# Nanobody mutations against a Kineosporia nuclear transport factor 2 family protein

The target was a nuclear transport factor 2 family protein from Kineosporia.

Target sequence: MMSSVLEDLVQASTVSPVAMREVLARYLADEIEVRHQPADPTDGVYPAKTLLEALAQREELFTTLMPDYAETSRVSGDGDEITVELNLTGTLPDGTAIDVRGTDVVLVREGRIVRLTGSFDAEQMRPLVQALQG

Starting nanobody, numbered sequentially along the chain: EVQLVESGGGTVQPGGSLRLSCEVSGTIFSSRAIGWDRQAPGKQRELVATISGSGSTSYADSVKGRFAISRDKDKNTVYLEMNNLKPEDTAVYYCDVIVALSPGSLLIDSWGQGTQVTVSS

Here is the predicted structure of the unmutated complex.
Amino acid sequence: MMSSVLEDLVQASTVSPVAMREVLARYLADEIEVRHQPADPTDGVYPAKTLLEALAQREELFTTLMPDYAETSRVSGDGDEITVELNLTGTLPDGTAIDVRGTDVVLVREGRIVRLTGSFDAEQMRPLVQALQG
Amino acid sequence: EVQLVESGGGTVQPGGSLRLSCEVSGTIFSSRAIGWDRQAPGKQRELVATISGSGSTSYADSVKGRFAISRDKDKNTVYLEMNNLKPEDTAVYYCDVIVALSPGSLLIDSWGQGTQVTVSS
Repeated sequence: MMSSVLEDLVQASTVSPVAMREVLARYLADEIEVRHQPADPTDGVYPAKTLLEALAQREELFTTLMPDYAETSRVSGDGDEITVELNLTGTLPDGTAIDVRGTDVVLVREGRIVRLTGSFDAEQMRPLVQALQG
Repeated sequence: EVQLVESGGGTVQPGGSLRLSCEVSGTIFSSRAIGWDRQAPGKQRELVATISGSGSTSYADSVKGRFAISRDKDKNTVYLEMNNLKPEDTAVYYCDVIVALSPGSLLIDSWGQGTQVTVSS
């Protein structure tokens, strides 16, 4: 019995962010289009290896910055277009609470992830972005 | 905190070459994705090349085959070799640290002051 991208993402979302990244490692096409809403200078085509490394580094970075960092996700959609709703939380060193919500839309073609479209709330992100920039 | 210092820009005729350098502050260099982006007058900033911690590279279609990105981990430096330069390549070039917020959401974490590249006859 073969699993689908959707089925594996739904299962992984109940386990951990690492489990989610492992599903991506299984299903990402060799090159993936990344888009943002609204459009962003980082829109473009990336090797799967680049994305997976950035995600692994993100997990370490955010946990170091915010020891109480947590991420939850909810997955829905069909086999070709999957929505991943994300909530990132934590406390910055200065005591500021982070509660950032966003959505990734995952496009599947021939059993592979070929496009990711991300949208995060800019106002909710601002304190986190400022902390990362120093 | 991450700091980036770009150098190597200048004025060159069409068809010419330049090599840009980006010195990145030390302890996280080898593990982070680094990009070069550019901003021409009156244009939106665009990402032209990336290199991952493991050395995987990507390029915008407009520069494929003409630009090459590389890194020297011993010197904490990322290079952009630009060949067969065209007037359309005129821009300020910035070196960036790229952070993933999620699989589909990337942002530029830090960048330098930029270095000007001018391609004119």

All structures and binding effects here were computed, and none was measured experimentally.

## Ala100Phe

Given Ala100Phe, the model expected weaker binding than for the starting nanobody, which remained the working design. Ala100, in the binder's CDR3, had rested against Ala54 and Leu55 on a target helix. The mutant could not be placed reliably on the target, so its contacts were unknown, but the aromatic ring may have been too bulky.

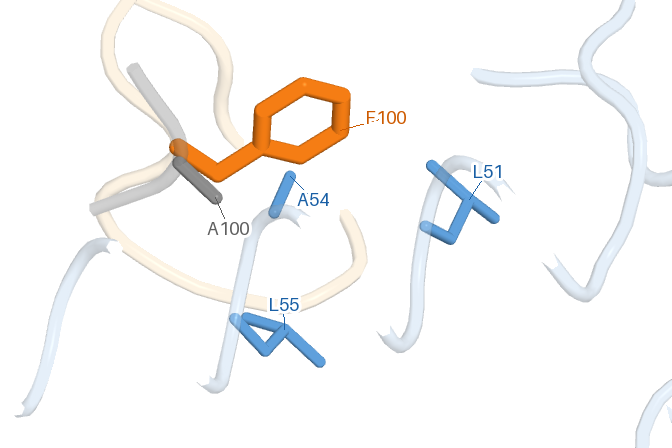
Ala100Phe near target Leu51, Ala54 and Leu55, with the old side chain in gray, the new one in orange and target residues in blue. The close-ups each come from a single predicted structure, whose polar contacts are dashed; only those that persist from model to model count as bonds in the text.

## Ser31Arg and Leu101Ile

Together, Ser31Arg and Leu101Ile made a tighter predicted binder, and both entered the working design. In CDR1, Arg31 kept the backbone hydrogen bond to target Gln57 and added a salt bridge to target Glu60. In CDR3, Ile101 preserved leucine's backbone hydrogen bond to target Arg58 and its packing against target Met125, and also reached target Phe120. Either mutation could have supplied the gain.

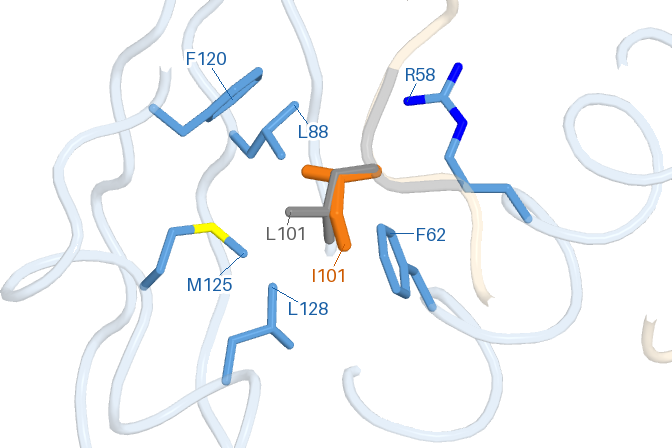
Leu101Ile among target Arg58, Phe62, Phe120 and Met125.

## Arg31Thr

With Arg31Thr applied, predicted binding was about the same, and the working design kept arginine. Threonine held the backbone hydrogen bond to target Gln57 but gave up the salt bridge to target Glu60, which suggested that the charge pair contributed little.

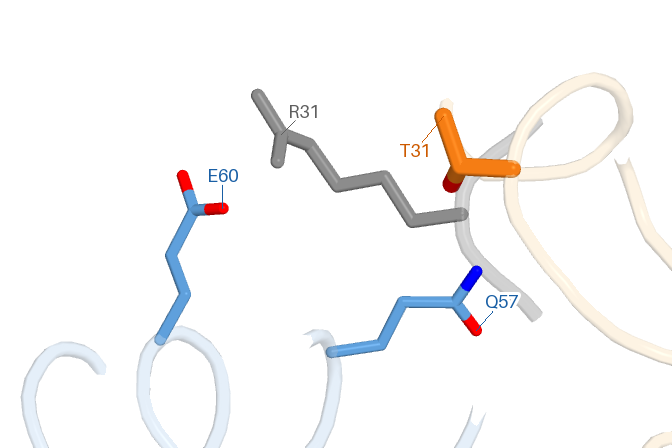
Arg31Thr beside target Gln57 and Glu60.

## Ser52Tyr

The Ser52Tyr mutant was predicted to bind worse and was dropped. In CDR2, Ser52 had touched target Thr50 and hydrogen-bonded to target Glu53. Tyrosine bonded instead to the backbone of that threonine and lay against target Glu53, Ala54 and Gln57. Meanwhile, binder Ser54 lost its hydrogen bonds to target Glu53, and binder Ser58 left target Pro47. The large ring may have made its contacts by displacing the rest of the loop.

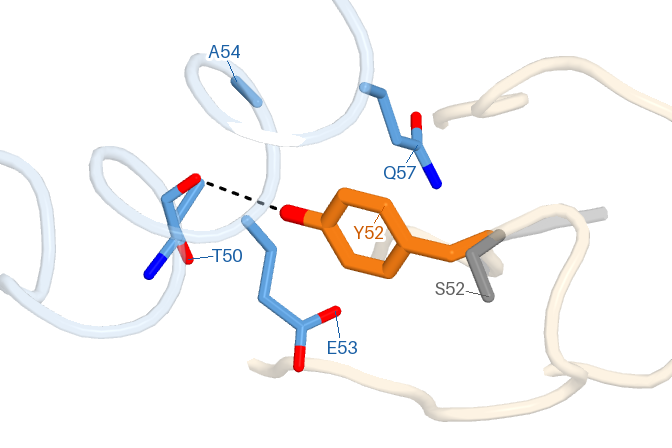
Ser52Tyr with target Thr50, Glu53, Ala54 and Gln57, the old binder overlaid on the new pose.

## Ala100Ser

Set against the working design, Ala100Ser was a weaker predicted binder, so alanine stayed. Serine still met target Ala54 and Leu55 and also touched target Arg58, while binder Leu106 lost contact with target Leu51. Since serine is barely larger than alanine, a plausible cost was placing a hydroxyl, which is well solvated in water, against nonpolar side chains.

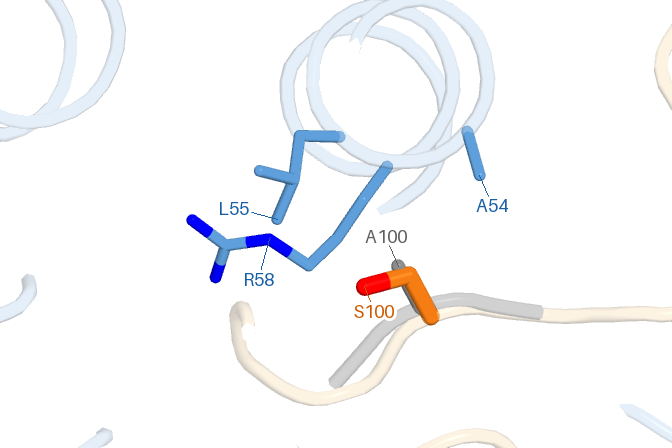
Ala100Ser beside target Ala54, Leu55 and Arg58.

## Ile101Trp

For Ile101Trp, the model expected diminished binding, and isoleucine was retained. Tryptophan kept the contacts with target Arg58 and Met125 and spread onto target Phe62, Leu128, Val129 and Leu132, but no longer met target Phe120. Binder Pro103 gained target Leu116, and binder Arg31 lost its salt bridge. The broader hydrophobic contact did not account for the decline, though the indole may have fitted awkwardly.

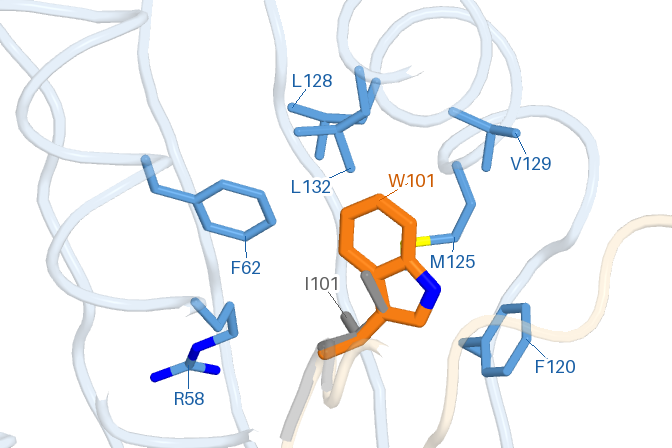
Ile101Trp among target Arg58, Phe62, Phe120, Met125 and Leu132.

## Ala100Gly and Leu106Met

Ala100Gly with Leu106Met made the nanobody a looser predicted binder, and neither was kept. Gly100 exchanged alanine's packing for backbone hydrogen bonds to target Ala54 and Arg58. Leu106 had nestled against target Val34, Thr42, Tyr46 and Leu51, with its backbone bonded to target His36 and Thr42, whereas Met106 only grazed that histidine.

Binder Gly104 also traded its backbone bond with target Gly118 for one to target His36, and binder Val99 gained target Arg58. Lost nonpolar packing probably outweighed the new contacts, but the cost could not be assigned to either mutation alone.

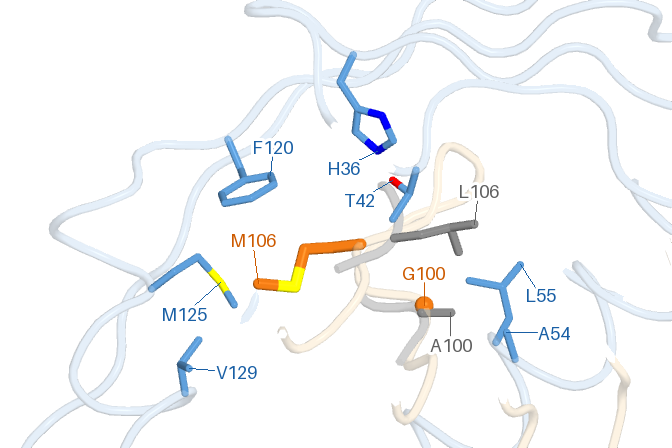
Leu106Met and Ala100Gly with target His36, Thr42, Ala54 and Leu55.

## Ala100Arg

With Ala100Arg applied, predicted binding was greatly reduced, and the mutant was discarded. No dependable bound structure emerged. A long, charged side chain presumably suited neither the space nor the nonpolar surface that alanine had found at target Ala54 and Leu55.

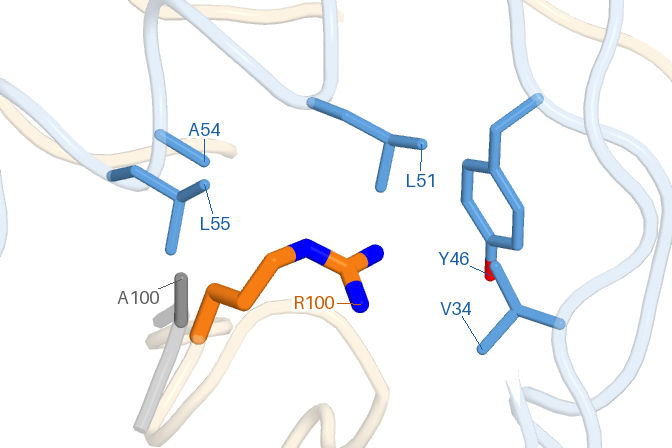
Ala100Arg near target Val34, Tyr46, Leu51, Ala54 and Leu55.

## Arg31Lys

The Arg31Lys mutant was predicted to bind about as well as the working design, which went unchanged. Lysine retained the positive charge and the backbone hydrogen bond to target Gln57 but formed no salt bridge with target Glu60. As with threonine, the bridge appeared dispensable.

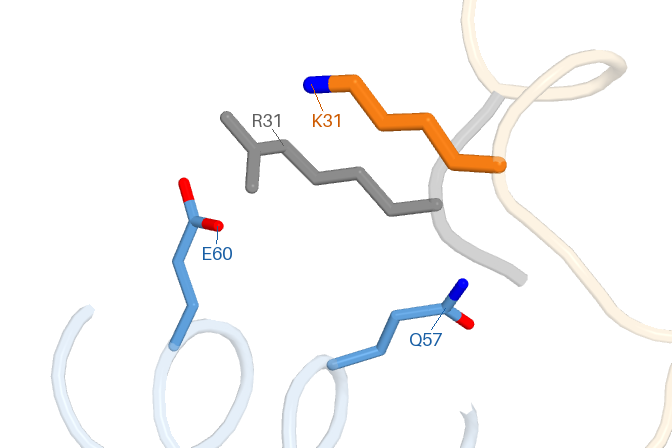
Arg31Lys beside target Gln57 and Glu60.

## Ser102Trp

Compared with the working design, Ser102Trp was a weaker binder in the model and was set aside. Serine had hydrogen-bonded to target Asp104 and touched target Phe120. Tryptophan did the same and added target Leu86, Leu88, Arg101, Gly102 and Met125. However, binder Gly104 lost its backbone bond with target Gly118, binder Pro103 left target Leu55, and binder Arg45 left target Pro41. Making room for the ring seemed to unseat the neighboring CDR3 residues.

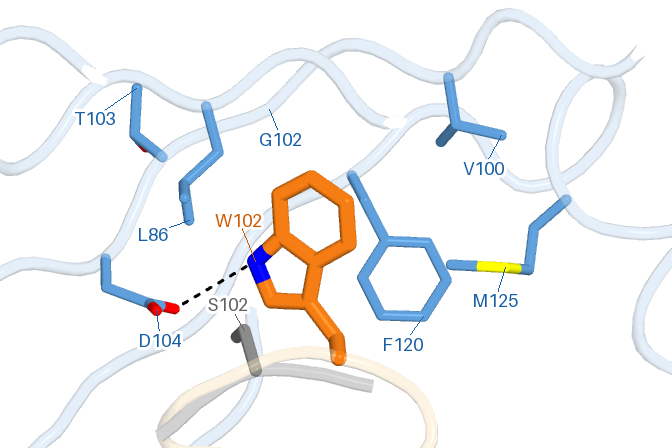
Ser102Trp among target Leu86, Gly102, Asp104, Phe120 and Met125.

## Ser56Asp and Ile108Thr

Given Ser56Asp and Ile108Thr, the model expected essentially unaltered binding, and neither was adopted. Ser56 had only brushed target Pro47, Lys49 and Thr50. Aspartate settled against that lysine but also came near the like charge of target Glu53, effects that may have offset each other. Thr108 kept isoleucine's contact with target Thr42 but lost target Pro41, and binder Leu106 stopped packing against target Thr42.

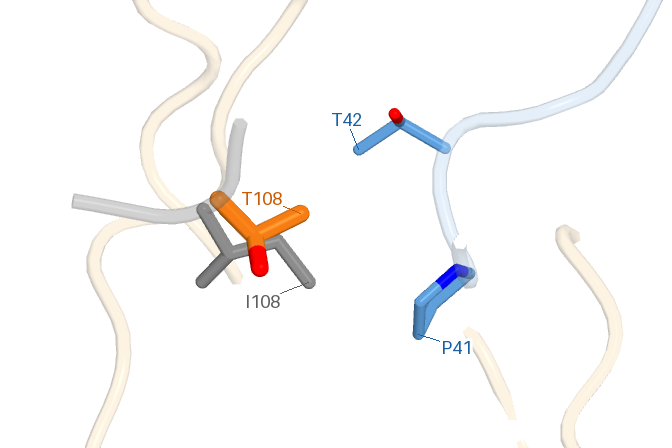
Ile108Thr beside target Pro41 and Thr42.

## Ala33Leu

Ala33Leu made a tighter predicted binder and joined the working design. Alanine at this CDR1 position had made no consistent contact. Leucine lay against target Glu53 and Ala54, and its backbone hydrogen-bonded to target Gln57.

CDR2 contacts shifted too: binder Ser56, Thr57 and Ser58 gained hydrogen bonds to target Glu53, Lys49 and Thr50, respectively. Binder Ser52 released target Thr50 and Glu53, and binder Arg45 left target Pro41. Covering more of the helix with an aliphatic side chain plausibly helped, as may the rearranged bonds.

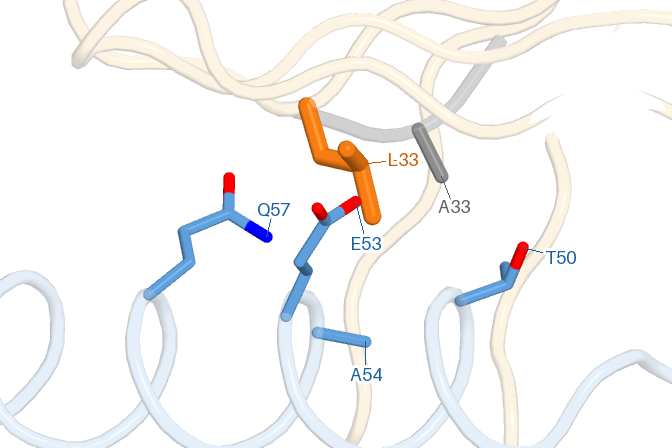
Ala33Leu with target Thr50, Glu53, Ala54 and Gln57.

## Gly104Asn

With Gly104Asn applied, computed binding was reduced, so glycine stayed. Its backbone had bonded to target Asp104 and to the backbone of target Gly118. Asparagine still bonded to the aspartate and packed against it and target Leu116, but the backbone pairing disappeared.

Nearby, binder Ile101 lost its bond to target Arg58, binder Val99 left target Leu61, and binder Pro103 exchanged target Leu24 for Leu86, although binder Ala100 gained target Arg58. Having no side chain probably let glycine bring the loop close to the target strand.

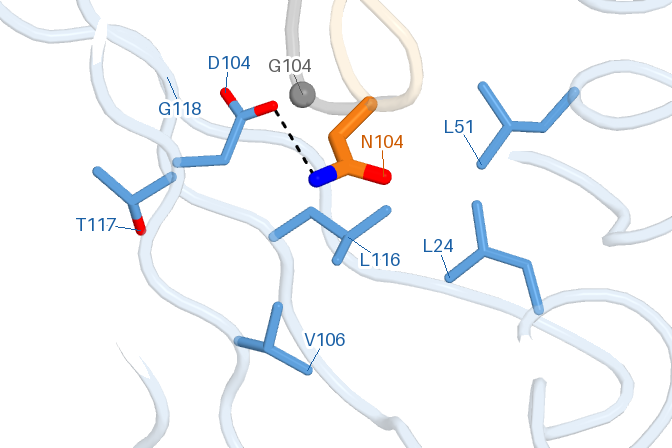
Gly104Asn among target Leu24, Asp104, Leu116 and Gly118.

## Ala100Ile and Leu106Pro

The mutant carrying Ala100Ile and Leu106Pro was predicted to bind about the same and was not taken forward. Ile100 kept alanine's contacts with target Ala54 and Leu55 and added target Leu51. Pro106 preserved leucine's contacts with target Val34, Tyr46 and His36, adding packing against target His36 and Thr42 and a backbone bond to the latter.

Elsewhere, binder Leu33 exchanged target Ala54 for Thr50, and hydrogen bonding shifted from binder Ser56 and Thr57 to Ser52 and Ser54. Position 100 thus seemed to tolerate a larger aliphatic residue, at least alongside Pro106.

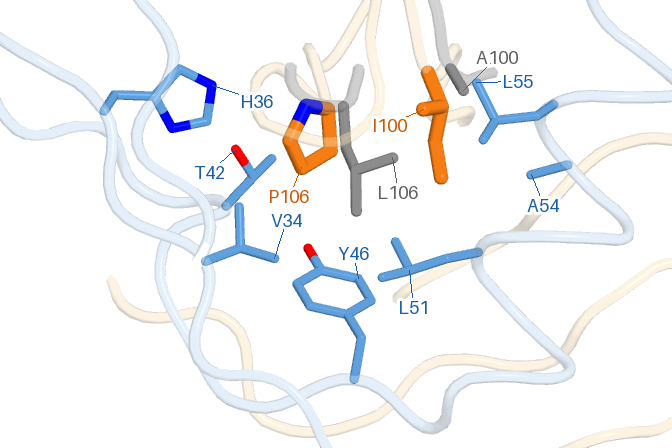
Leu106Pro and Ala100Ile with target Val34, His36, Tyr46, Leu51 and Leu55.

## Arg32Ser

Set against the working design, Arg32Ser was a roughly equivalent predicted binder, and arginine remained. Arg32 had hydrogen-bonded to the backbone of target Leu132, whereas serine scarcely reached target Gln57. The contacts of binder Leu33 and CDR2 shifted much as in the previous mutant. The arginine's bond was apparently either minor or compensated.

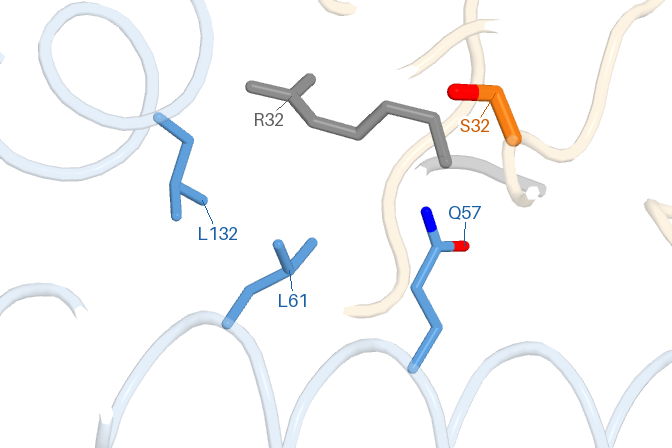
Arg32Ser near target Gln57, Leu61 and Leu132.

## Leu33Asp

Given Leu33Asp, the model expected diminished binding, and leucine was kept. Aspartate retained the backbone bond to target Gln57 and leaned on that residue, but lost the packing against target Glu53 and Ala54. Binder Asp109 also stopped packing against target Gln133, and new contacts from binder Phe29 and Ser52 did not make up the difference. A short carboxylate was probably a poor substitute for leucine so near the target's acidic Glu53.

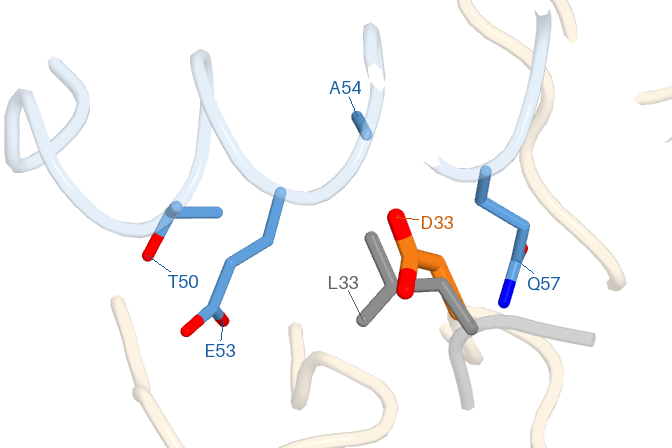
Leu33Asp with target Thr50, Glu53, Ala54 and Gln57.

## Ser58Ala

Ser58Ala made the nanobody a far tighter predicted binder and was carried forward. Serine had touched target Lys49 and hydrogen-bonded to target Thr50. Alanine gave up that bond and sat against target Pro47 and Lys49, while Leu47 of the binder's framework also gained contact with the proline. Removing the hydroxyl may have allowed a closer fit with less cost in shedding water, although these modest contact changes did not fully explain so large a gain.

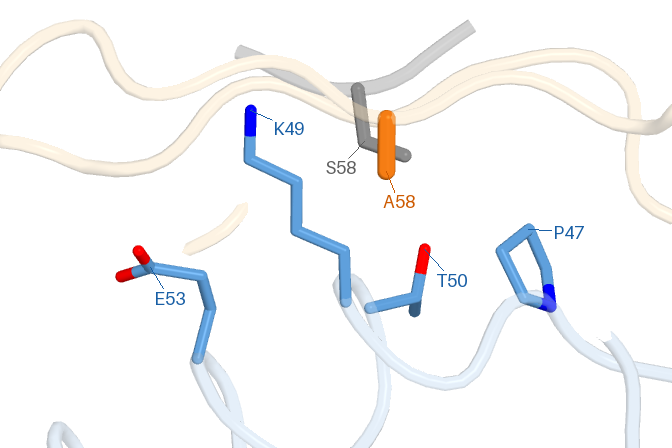
Ser58Ala beside target Pro47, Lys49, Thr50 and Glu53.

## Ser31Arg, Ala33Leu, Ser58Ala and Leu101Ile combined

The best design carried these four mutations. It was predicted to bind far better than the starting nanobody, and its interface was modelled with confidence.

Final sequence: EVQLVESGGGTVQPGGSLRLSCEVSGTIFSRRLIGWDRQAPGKQRELVATISGSGSTAYADSVKGRFAISRDKDKNTVYLEMNNLKPEDTAVYYCDVIVAISPGSLLIDSWGQGTQVTVSS

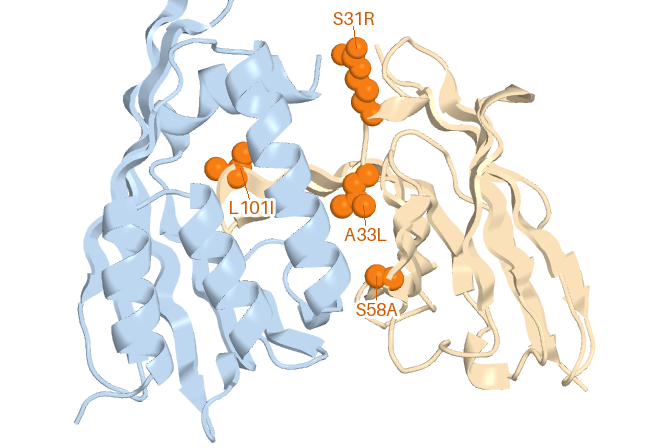
The whole final complex, with the target in pale blue, the binder in pale orange and side chains that differ from the start as orange spheres.

## What the predictions favored

The predictions favored a closely fitted CDR3, with binder positions 100 to 106 carrying much of the interface. Position 100 suited a compact nonpolar residue against target Ala54 and Leu55, and position 101 an aliphatic one, such as isoleucine, against target Met125. Small residues were preferred at binder Ser102 and Gly104, which bonded to target Asp104 and kept the loop's backbone paired with target Gly118. At position 106, leucine covered target Val34 and Tyr46, as did proline when accompanied by Ile100.

Outside CDR3, the clearest predicted gains came from nonpolar side chains sized to the target surface between Pro47 and Ala54: leucine at binder position 33 and alanine at 58. Binder positions 31 and 32 were more permissive, and the Arg31 salt bridge was absent from the final interface.

The predictions disfavored large aromatics at binder positions 52, 100, 101 and 102, serine and especially arginine at 100, aspartate at 33, asparagine at 104, and the pairing of Gly100 with Met106. Bulky residues that added contacts of their own while disturbing others lowered predicted binding.